Fitting a nanobody to a TatD hydrolase

How can a binder cover greasy side chains while accommodating the charges beside them? This site on hydrolase TatD, from a Parcubacteria group bacterium, poses that problem. A helix displays glutamates next to a tyrosine and a leucine, and nearby loops mix hydrophobic and polar groups.

Target sequence: MRGVIHCFTGNIEQAREYLDLGLYLGFNGIIFKNIQGINWQEIILKAPLDRILIETDSPYLTPPMAGVARNEPIFVKYVAQEIAKIKKLSYEEVTVQTTKNAQVLFNI

Starting nanobody sequence: EVQLVESGGGQVETGGSLRLSCQASGSLSSLDLMAWFRQRPGKEREFVATIFIGNSFTTYGSSVKGRFTISRDNAKSTVYLQMNSLKPEDTAVYYCYAKRGLSKSWGQGTQVTVSS

Predicted complex (target, then binder):
Amino acid sequence: MRGVIHCFTGNIEQAREYLDLGLYLGFNGIIFKNIQGINWQEIILKAPLDRILIETDSPYLTPPMAGVARNEPIFVKYVAQEIAKIKKLSYEEVTVQTTKNAQVLFNI
Amino acid sequence: EVQLVESGGGQVETGGSLRLSCQASGSLSSLDLMAWFRQRPGKEREFVATIFIGNSFTTYGSSVKGRFTISRDNAKSTVYLQMNSLKPEDTAVYYCYAKRGLSKSWGQGTQVTVSS
């Protein structure tokens, strides 16, 4: 089952239902915004790392492959750092797995 | 268990429109959500659209957003997928999905073929 919710902006119940459908959740800098009814820490803890994508805010351009490059833009770096902090994983574990997730979803 | 029957598939030219229907057994109000998925030739089944029944919140896959609309008719226990500005890459078998608690149901699928 393939699909992604780009720039996920929703509550924990919506996140749970999307994950149950087998979808990937894409996160960008929106995770640093205080939005009523959204607990980003809880959502990111619940989302399995192998279902997480890290995205940029402005790819009204082409697909979001640039968001996982090893010469990361500063934005992608701090989203990955926050996910790593929340999940109690290393930055490297998060970036390796989210790069692999993007390759699985978009390259195959 | 919830039975789902899709209809409305067929052949249409690029730029055309189709409306798919998915009729559920029983009332829609008993469901958590309904969704459309599709399987393009040689690809895995992929997400198209969903509607949460309780609040009518809708979400779309990026490749169809702006062209497809999911909606419902409670009186007919039916969910629709209005597909506009169709492209050859929209050619697929489209499947209806419904969830009620732990129970998950799939329809048999309806073929949509978009010719150039």
């Amino acid at each position: 089952m393939r699909g992604v919710i780009h720039c996920f902006t929703g509550n924990i119940e919506q996140a749970r239902e999307y994950l149950d459908l087998g979808l990937y959740l894409g996160f960008n800098g929106i995770i640093f915004k205080n939005i009523q009814g959204i607990n980003w820490q809880e959502i990111i803890l619940k989302a399995p790392l192998d279902r997480i994508l890290i995205e940029t805010d402005s790819p009204y351009l082409t697909p979001p492959m640039a968001g996982v490059a090893r010469n990361e833009p500063i934005f992608v770096k701090y989203v990955a750092q926050e996910i790593a902090k929340i999940k109690k994983l290393s930055y490297e574990e998060v970036t390796v797995q989210t790069t692999k997730n993007a390759q699985v979803l978009f390259n195959i | 268990e919830v039975q789902l029957v899709e209809s409305g598939g067929g052949q249409v030219e690029t730029g055309g429109s189709l409306r798919l229907s998915c009729q559920a057994s029983g009332s829609l109000s008993s469901l958590d959500l309904m969704a459309w998925f599709r399987q393009r030739p040689g690809k895995e089944r992929e997400f198209v659209a969903t509607i949460f029944i309780g609040n009518s919140f809708t979400t779309y896959g990026s490749s169809v957003k702006g062209r497809f609309t999911i909606s419902r008719d409670n009186a007919k226990s039916t969910v629709y997928l209005q597909m506009n500005s169709l492209k050859p890459e929209d050619t697929a078998v489209y499947y209806c999905y419904a969830k009620r608690g732990l129970s998950k149901s799939w329809g048999q699928g309806t073929q949509v073929t978009v010719s150039s």

All structures and binding changes here are computed predictions, and none has been measured. Residues are numbered sequentially along each chain, with no antibody numbering scheme. Each round makes substitutions in the baseline, the best nanobody so far, whose three variable loops are CDR1, CDR2 and CDR3. Residues belong to the nanobody unless identified as the target's.

Q: Round 1 tries Phe57→Pro in CDR2 and Lys99→Gln in CDR3. Phe57 grazes target Gln14 and Tyr18, while Lys99 forms a salt bridge with target Glu17. What happens?

A: The variant is predicted to bind worse, and its placement is too uncertain to assign contacts. Neutral glutamine cannot keep the salt bridge, and proline may distort CDR2, so either could contribute.

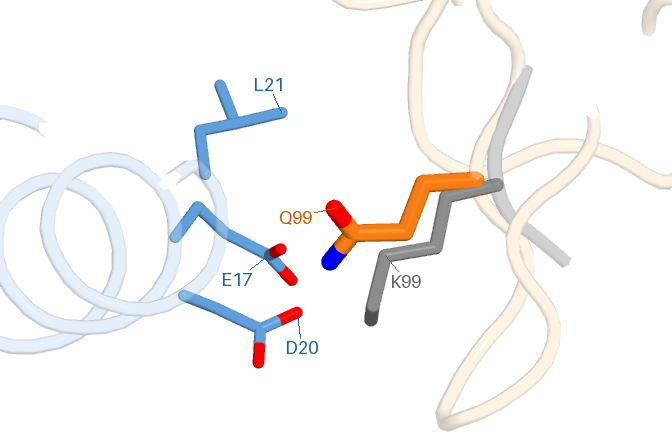
Lys99→Gln beside target Glu17, Asp20 and Leu21, with the old side chain gray, the new one orange and target residues blue. Each close-up shows one of several predicted models, with close polar atoms joined by dashes; a bond that most other predictions lack is treated as absent in the text.

Q: Round 2 pairs Leu33→Val in CDR1 with Thr59→Arg in CDR2. Leu33 rests against target Glu17, and Thr59 touches and hydrogen-bonds to target Tyr18. How does the pair fare?

A: The modelled interaction gets weaker, with no dependable bound arrangement. The shorter valine may fail to reach the helix, or arginine's long, charged side chain may fit poorly beside the target's tyrosine.

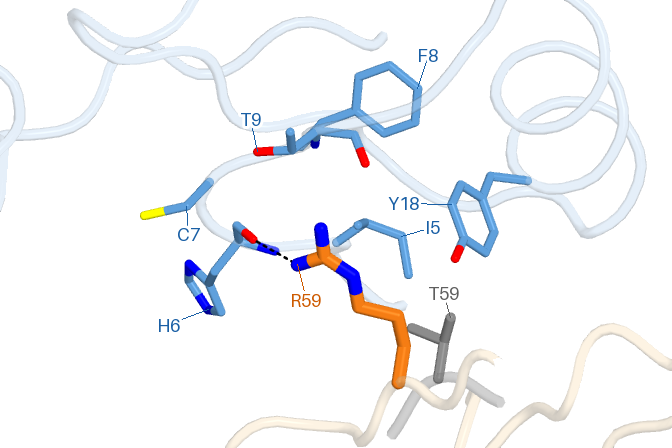
Thr59→Arg near target Ile5, Phe8, Thr9 and Tyr18.

Q: Round 3 makes Phe52→Val and Phe57→Ser, both in CDR2. Phe52 lies across target Gln14, Glu17 and Tyr18, whereas Phe57 only brushes the helix. What is the effect?

A: These substitutions are predicted to diminish binding. The new contacts are uncertain, but valine probably covers less of the helix than the ring at 52 does. The starting design remains the baseline.

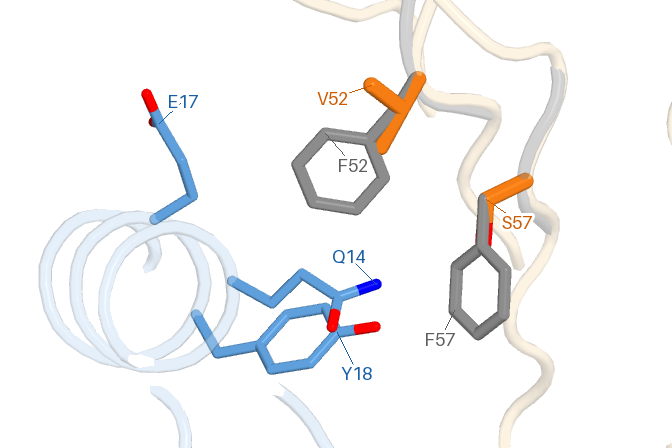
Phe52→Val and Phe57→Ser with target Gln14, Glu17 and Tyr18.

Q: Round 4 combines Thr58→Ser in CDR2 with Tyr97→Arg in CDR3. Thr58 has no lasting target contact, and Tyr97 sits against target Leu21. Which way does the prediction move?

A: This design is predicted to bind better, and both substitutions enter the baseline. Ser58 still makes no consistent contact, and Arg97 only skims target Met1 and Leu21. Elsewhere, framework Phe37 shifts from target Leu21 to target Leu23, Lys99 gains contact with target Leu21, and Thr59 loses its packing against target Tyr18. The interface may be resettling, but these contacts do not clearly explain the gain.

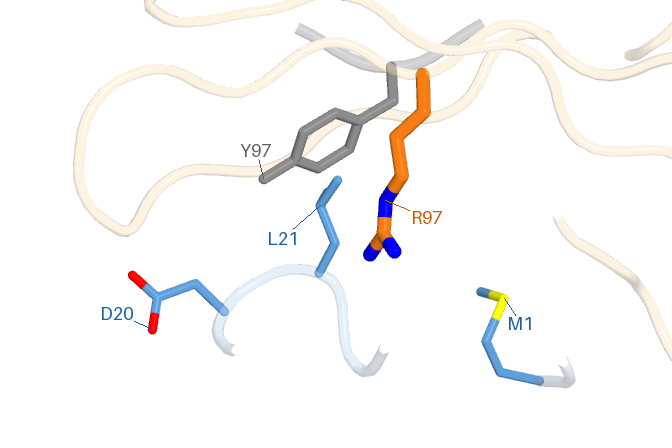
Tyr97→Arg near target Met1, Asp20 and Leu21.

Q: Round 5 introduces Phe52→Trp and Asn55→Asp in CDR2. Phe52 covers target Gln14, Glu17 and Tyr18, while Asn55 has no regular partner on the target. What follows?

A: The pair is predicted to weaken binding greatly, leaving no reliable picture of the complex. A larger ring may crowd this baseline's interface, or the acidic helix may repel the added negative charge.

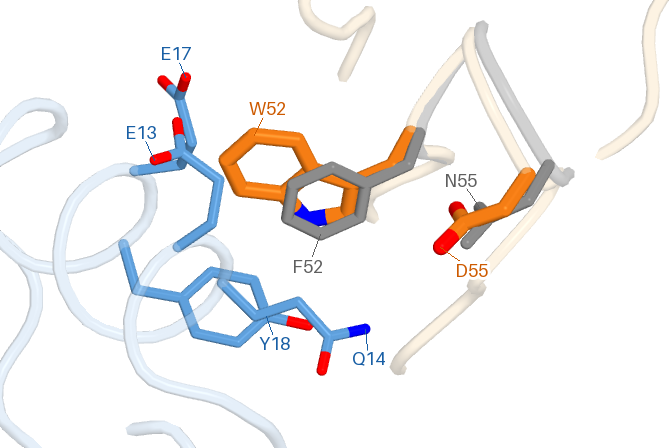
Phe52→Trp and Asn55→Asp with target Glu13, Gln14, Glu17 and Tyr18.

Q: Round 6 tries Leu33→Tyr with Phe52→Trp. Leu33 now touches target Glu17 and Leu21, and Phe52 meets target Gln14, Glu17 and Tyr18. How does the model respond?

A: The modelled interaction gets much weaker, and its geometry is unresolved. Enlarging two side chains that face the same stretch of helix may demand more room than this baseline offers.

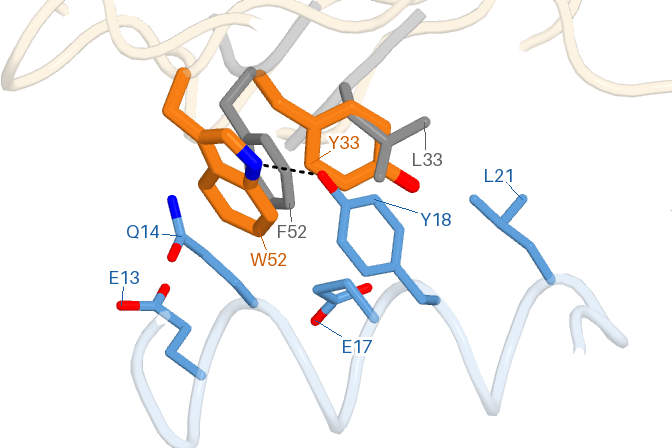
Phe52→Trp and Leu33→Tyr beside target Gln14, Glu17, Tyr18 and Leu21.

Q: Round 7 couples Leu33→Tyr with Thr59→Trp. Leu33 contacts target Glu17 and Leu21, while Thr59 leans on target Ile5 and hydrogen-bonds to target Tyr18. What is expected?

A: The variant is predicted to bind far worse and cannot be placed with confidence. Tryptophan removes threonine's hydroxyl, and the two bulky rings may be unable to settle well enough here to compensate.

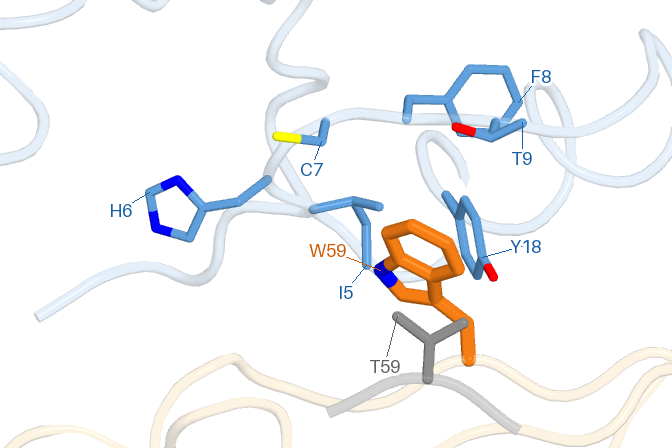
Thr59→Trp near target Ile5, Phe8, Thr9 and Tyr18.

Q: Round 8 makes Leu33→Tyr, Asn55→Asp and Thr59→Trp together. Leu33 meets target Glu17 and Leu21, Thr59 meets target Ile5 and Tyr18, and Asn55 lacks a stable contact. What results?

A: The trio is predicted to diminish binding sharply, again without trustworthy contacts. Adding aspartate evidently does not offset whatever disfavors the two rings in this setting.

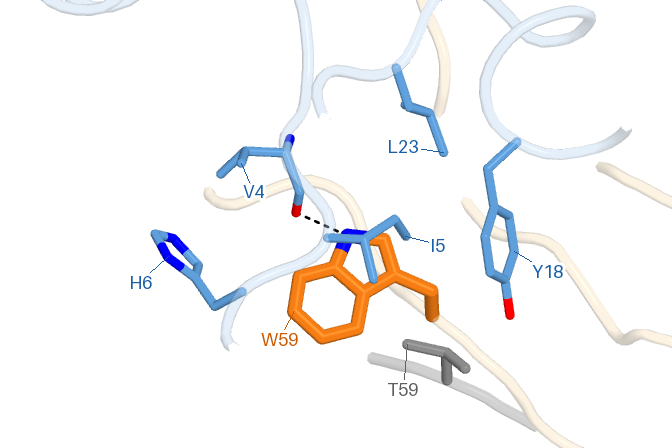
Thr59→Trp with target Val4, Ile5, His6, Tyr18 and Leu23.

Q: Round 9 tests Phe52→Leu, Thr59→Met and Arg97→Phe. Phe52 spans target Gln14, Glu17 and Tyr18, Thr59 contacts target Ile5 and Tyr18, and Arg97 grazes target Met1 and Leu21. How does this set do?

A: It is predicted to bind much worse, with no clear orientation on the target. Losing the flat ring at 52 and the hydroxyl at 59 may outweigh any new hydrophobic contact, though the three effects cannot be separated.

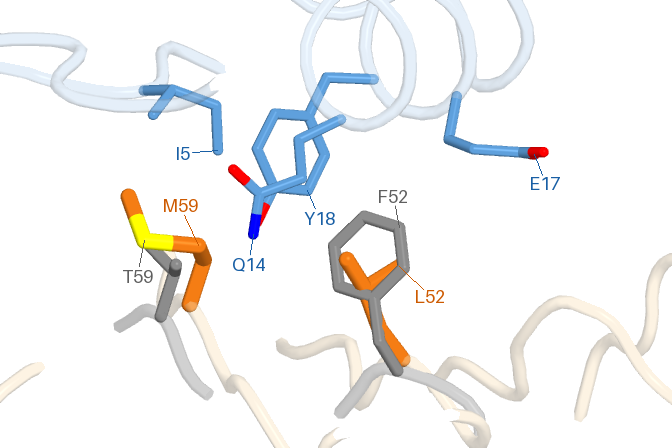
Phe52→Leu and Thr59→Met near target Ile5, Gln14, Glu17 and Tyr18.

Q: Round 10 joins Asp32→Leu in CDR1 with Phe52→Trp. Asp32 sits near target Glu17, which is also negative, and Phe52 lies on target Gln14, Glu17 and Tyr18. What happens?

A: The substitutions are predicted to strengthen binding, and both are carried forward. Leu32 rests against target Glu17, while Trp52 keeps the old ring's contacts and adds a hydrogen bond to target Tyr18. Leu33 also reaches that tyrosine, although Thr59 loses its hydrogen bond to it, and Arg97 replaces Lys99 against target Leu21. Since Trp52 appears in losing variants in rounds 5 and 6, relief of charge repulsion at 32 plausibly matters, perhaps letting the larger ring settle.

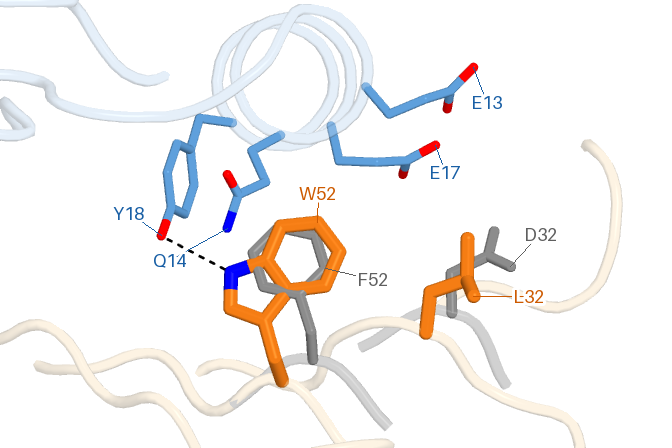
Phe52→Trp and Asp32→Leu beside target Glu13, Gln14, Glu17 and Tyr18.

Q: Round 11 brings Ala35→Ile in CDR1 and Arg97→Pro. Ala35 just reaches target Leu21, and Arg97 lies against the same residue. What is the outcome?

A: The modelled interaction becomes far weaker, and no contacts can be read reliably. Isoleucine may overfill the space around alanine, or proline, lacking a backbone NH, may disturb the base of CDR3.

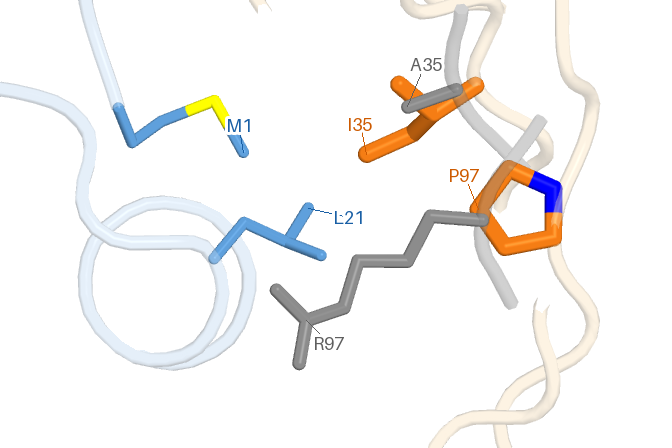
Ala35→Ile and Arg97→Pro with target Met1 and Leu21.

Q: Round 12 tries Thr50→Trp in CDR2 and Lys99→Arg. Thr50 lightly touches target Tyr18 and Leu21, while Lys99 forms salt bridges with target Glu17 and Asp20. Better or worse?

A: The design is predicted to bind far worse, with an uncertain bound structure. Arginine preserves the charge, so crowding by tryptophan is a reasonable suspect, although arginine's broader tip could also fit poorly.

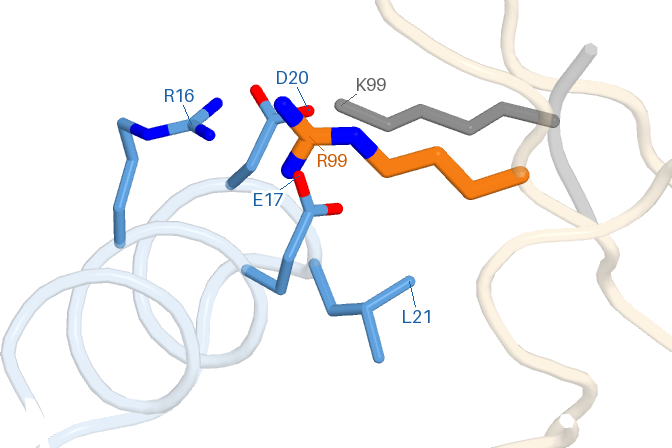
Lys99→Arg near target Arg16, Glu17, Asp20 and Leu21.

Q: Round 13 makes Trp52→Phe and Lys99→Met. Trp52 covers target Gln14, Glu17 and Tyr18, hydrogen-bonding to the last, and Lys99 pairs with target Glu17 and Asp20. What does the model say?

A: These changes are predicted to weaken binding severely. No convincing complex emerges, but chemistry suggests a reason: phenylalanine lacks tryptophan's hydrogen-bond donor, and methionine approximates lysine's shape without its charge.

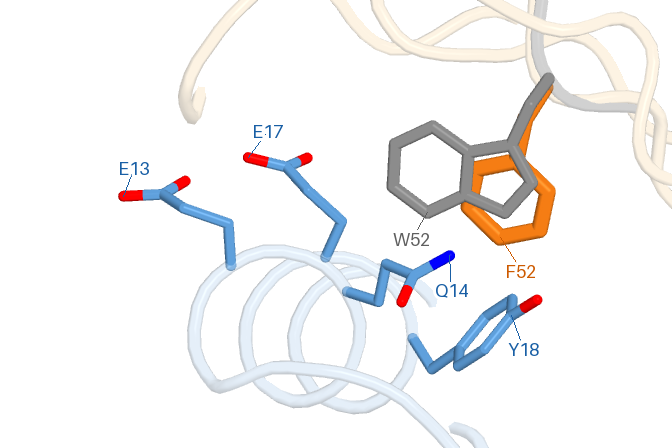
Trp52→Phe beside target Glu13, Gln14, Glu17 and Tyr18.

Q: Round 14 combines Leu33→Pro with Lys104→Thr in CDR3. Leu33 touches target Glu17, Tyr18 and Leu21. Lys104 lies along target Asp20, forming a salt bridge with its side chain and a hydrogen bond to its backbone. What follows?

A: The modelled interaction gets much weaker, leaving the nanobody's position in doubt. Threonine has neither lysine's reach nor its charge, and proline may reshape CDR1 where it meets the helix.

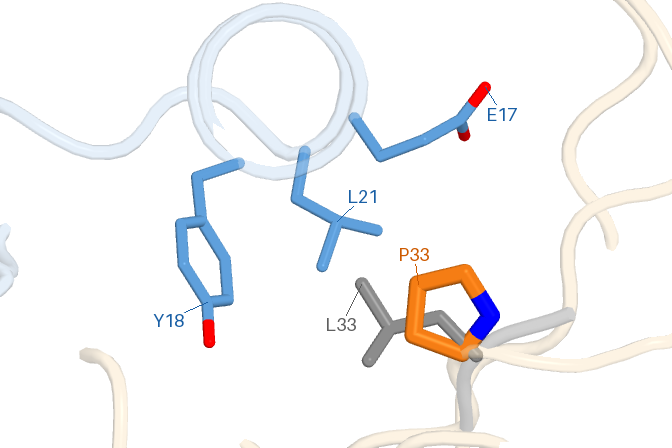
Leu33→Pro with target Glu17, Tyr18 and Leu21.

Q: Round 15 tests Phe57→Trp and Lys104→Arg. Phe57 skims target Tyr18, and Lys104 engages both the backbone and the charge of target Asp20. How do these fare?

A: They are predicted to diminish binding greatly, and there are no dependable contacts to explain why. Both keep the chemical class while adding bulk, which suggests that shape matters at one or both positions.

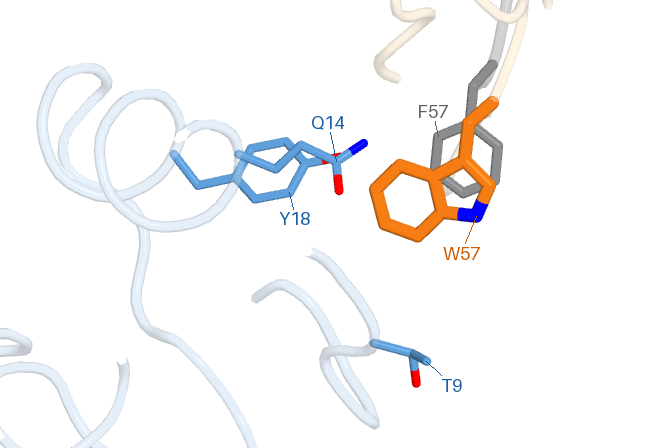
Phe57→Trp near target Thr9, Gln14 and Tyr18.

Q: Round 16 introduces Leu33→Tyr, Phe57→Ala and Thr59→Trp. Leu33 contacts target Glu17, Tyr18 and Leu21, Phe57 brushes target Tyr18, and Thr59 rests on target Ile5. What is the effect?

A: The combination is predicted to boost binding and becomes the baseline. Tyr33 keeps leucine's partners, Ala57 grazes target Gln14, and Trp59 spans target Ile5 and Tyr18. Thr50 now presses against that tyrosine and takes over hydrogen bonding to it from Trp52, which extends to target Glu13. Lys104 loses its hydrogen bond to the target backbone.

The same substitutions at 33 and 59 fare badly in round 7, so context matters. Alanine at 57 may make room for Trp59, but Leu32 and Trp52 have also arrived since then and could be responsible.

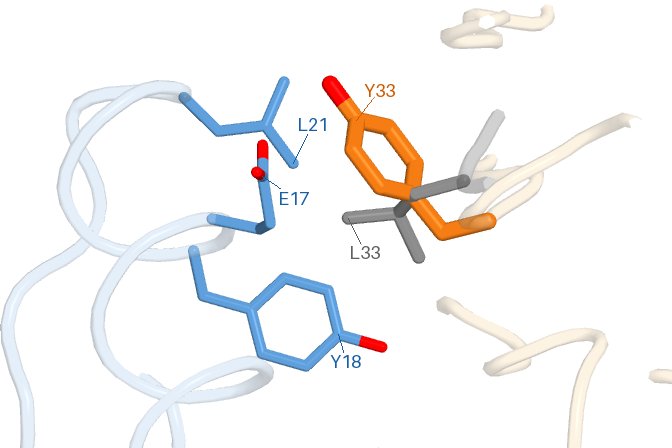
Leu33→Tyr beside target Glu17, Tyr18 and Leu21.

Q: Round 17 pairs Leu32→Ile with Lys99→Pro. Both existing residues lie against target Glu17, and Lys99 forms salt bridges with it and with target Asp20. Which way does this go?

A: The variant is predicted to bind far worse, with no settled placement. Proline removes the positive charge and constrains CDR3, making it the likelier cause, though isoleucine's branching near the backbone may contribute.

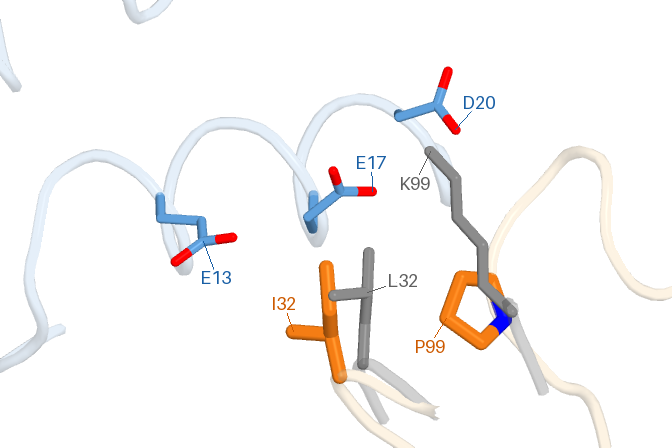
Lys99→Pro and Leu32→Ile with target Glu13, Glu17 and Asp20.

Q: Round 18 tries Tyr33→Gly alongside Ile51→Val in CDR2. Tyr33 covers target Glu17, Tyr18 and Leu21, while Ile51 has only a glancing contact with target Tyr18. What results?

A: The pair is predicted to weaken binding markedly, and the new interface is undefined. Glycine probably leaves a gap over the helix and loosens CDR1, while valine might alter the nanobody's internal packing.

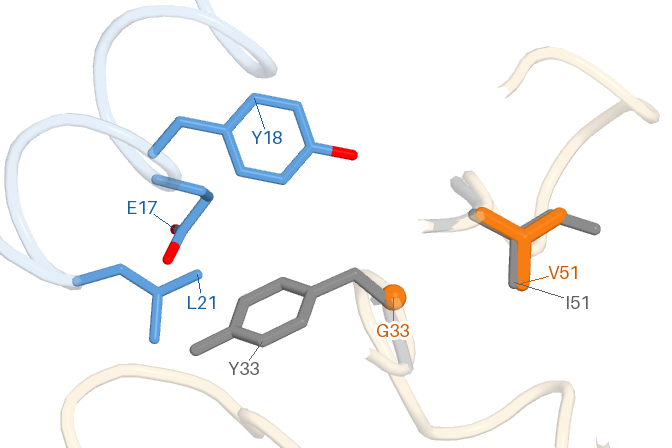
Tyr33→Gly and Ile51→Val near target Glu17, Tyr18 and Leu21.

Q: Round 19 makes Asn55→Asp and Arg97→Tyr. Asn55 now just reaches target Gln14, and Arg97 sits against target Leu21. What happens?

A: The modelled interaction gets stronger, and both substitutions are kept. Asp55 hydrogen-bonds to target Gln14, and Tyr97, the starting residue, rests on target Leu21. Framework Phe47 gains contact with target Val4, while Trp59 reaches target Phe8 and hydrogen-bonds to target Thr9. Tyr33 and Lys99 stop packing against target Glu17, and Phe37 leaves target Leu23.

Aspartate may help now because position 55 is within reach of a hydrogen-bond donor, which it lacks in the baseline of rounds 5 and 8. Position 97 has changed in both directions in winning rounds, so neither residue there is shown to be superior.

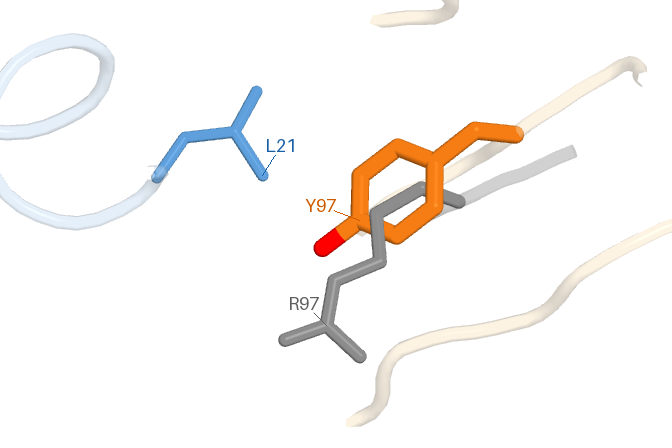
Arg97→Tyr beside target Leu21.

The round 19 design is the best overall and is predicted to bind far better than the start, with a confidently modelled interface. It carries Asp32→Leu, Leu33→Tyr, Phe52→Trp, Asn55→Asp, Phe57→Ala, Thr58→Ser and Thr59→Trp.

Final sequence: EVQLVESGGGQVETGGSLRLSCQASGSLSSLLYMAWFRQRPGKEREFVATIWIGDSASWYGSSVKGRFTISRDNAKSTVYLQMNSLKPEDTAVYYCYAKRGLSKSWGQGTQVTVSS

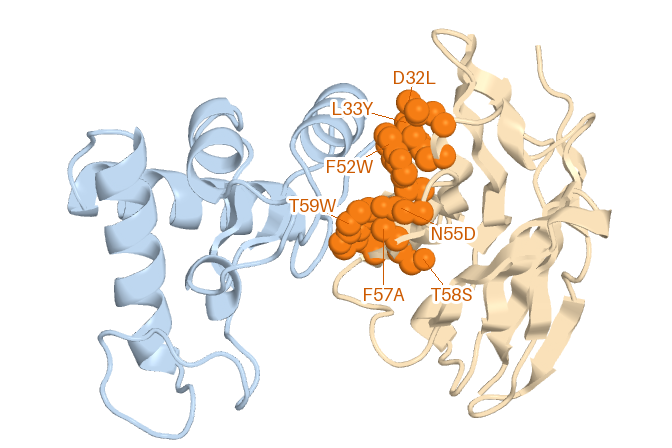
The whole final complex, with the target pale blue, the nanobody pale orange and side chains that differ from the start as orange spheres.

The predictions favor broad aromatic coverage centered on target Tyr18. Tyr33 and Trp52 lie along the helix, and Trp59 links it to the target's loop from Ile5 to Gly10. Tyr33, Phe37 and Tyr97 gather around target Leu21. Small polar side chains supply hydrogen bonds, Thr50 to target Tyr18 and Asp55 to target Gln14.

Near target Glu17, the favored arrangement is an uncharged leucine at 32 and a salt-bridging lysine at 99. Every variant that replaces Lys99 or Lys104 is predicted to bind worse, though each carries another change and Lys104 is not among the final design's main contacts. The unchanged framework holds the start of the target chain: Glu44 pairs with target Arg2, Trp106 touches target Met1, and backbone hydrogen bonds join Arg45 and Phe47 to target Arg2 and Tyr60 to target His6.

The predictions argue against negative charge at 32, small or aliphatic replacements at 52, extra bulk at 35, 50 or 57, and proline at the interface positions tried, although all these lessons come from combined substitutions. They favor the large rings only in suitable company, which here includes leucine at 32 and a small side chain at 57.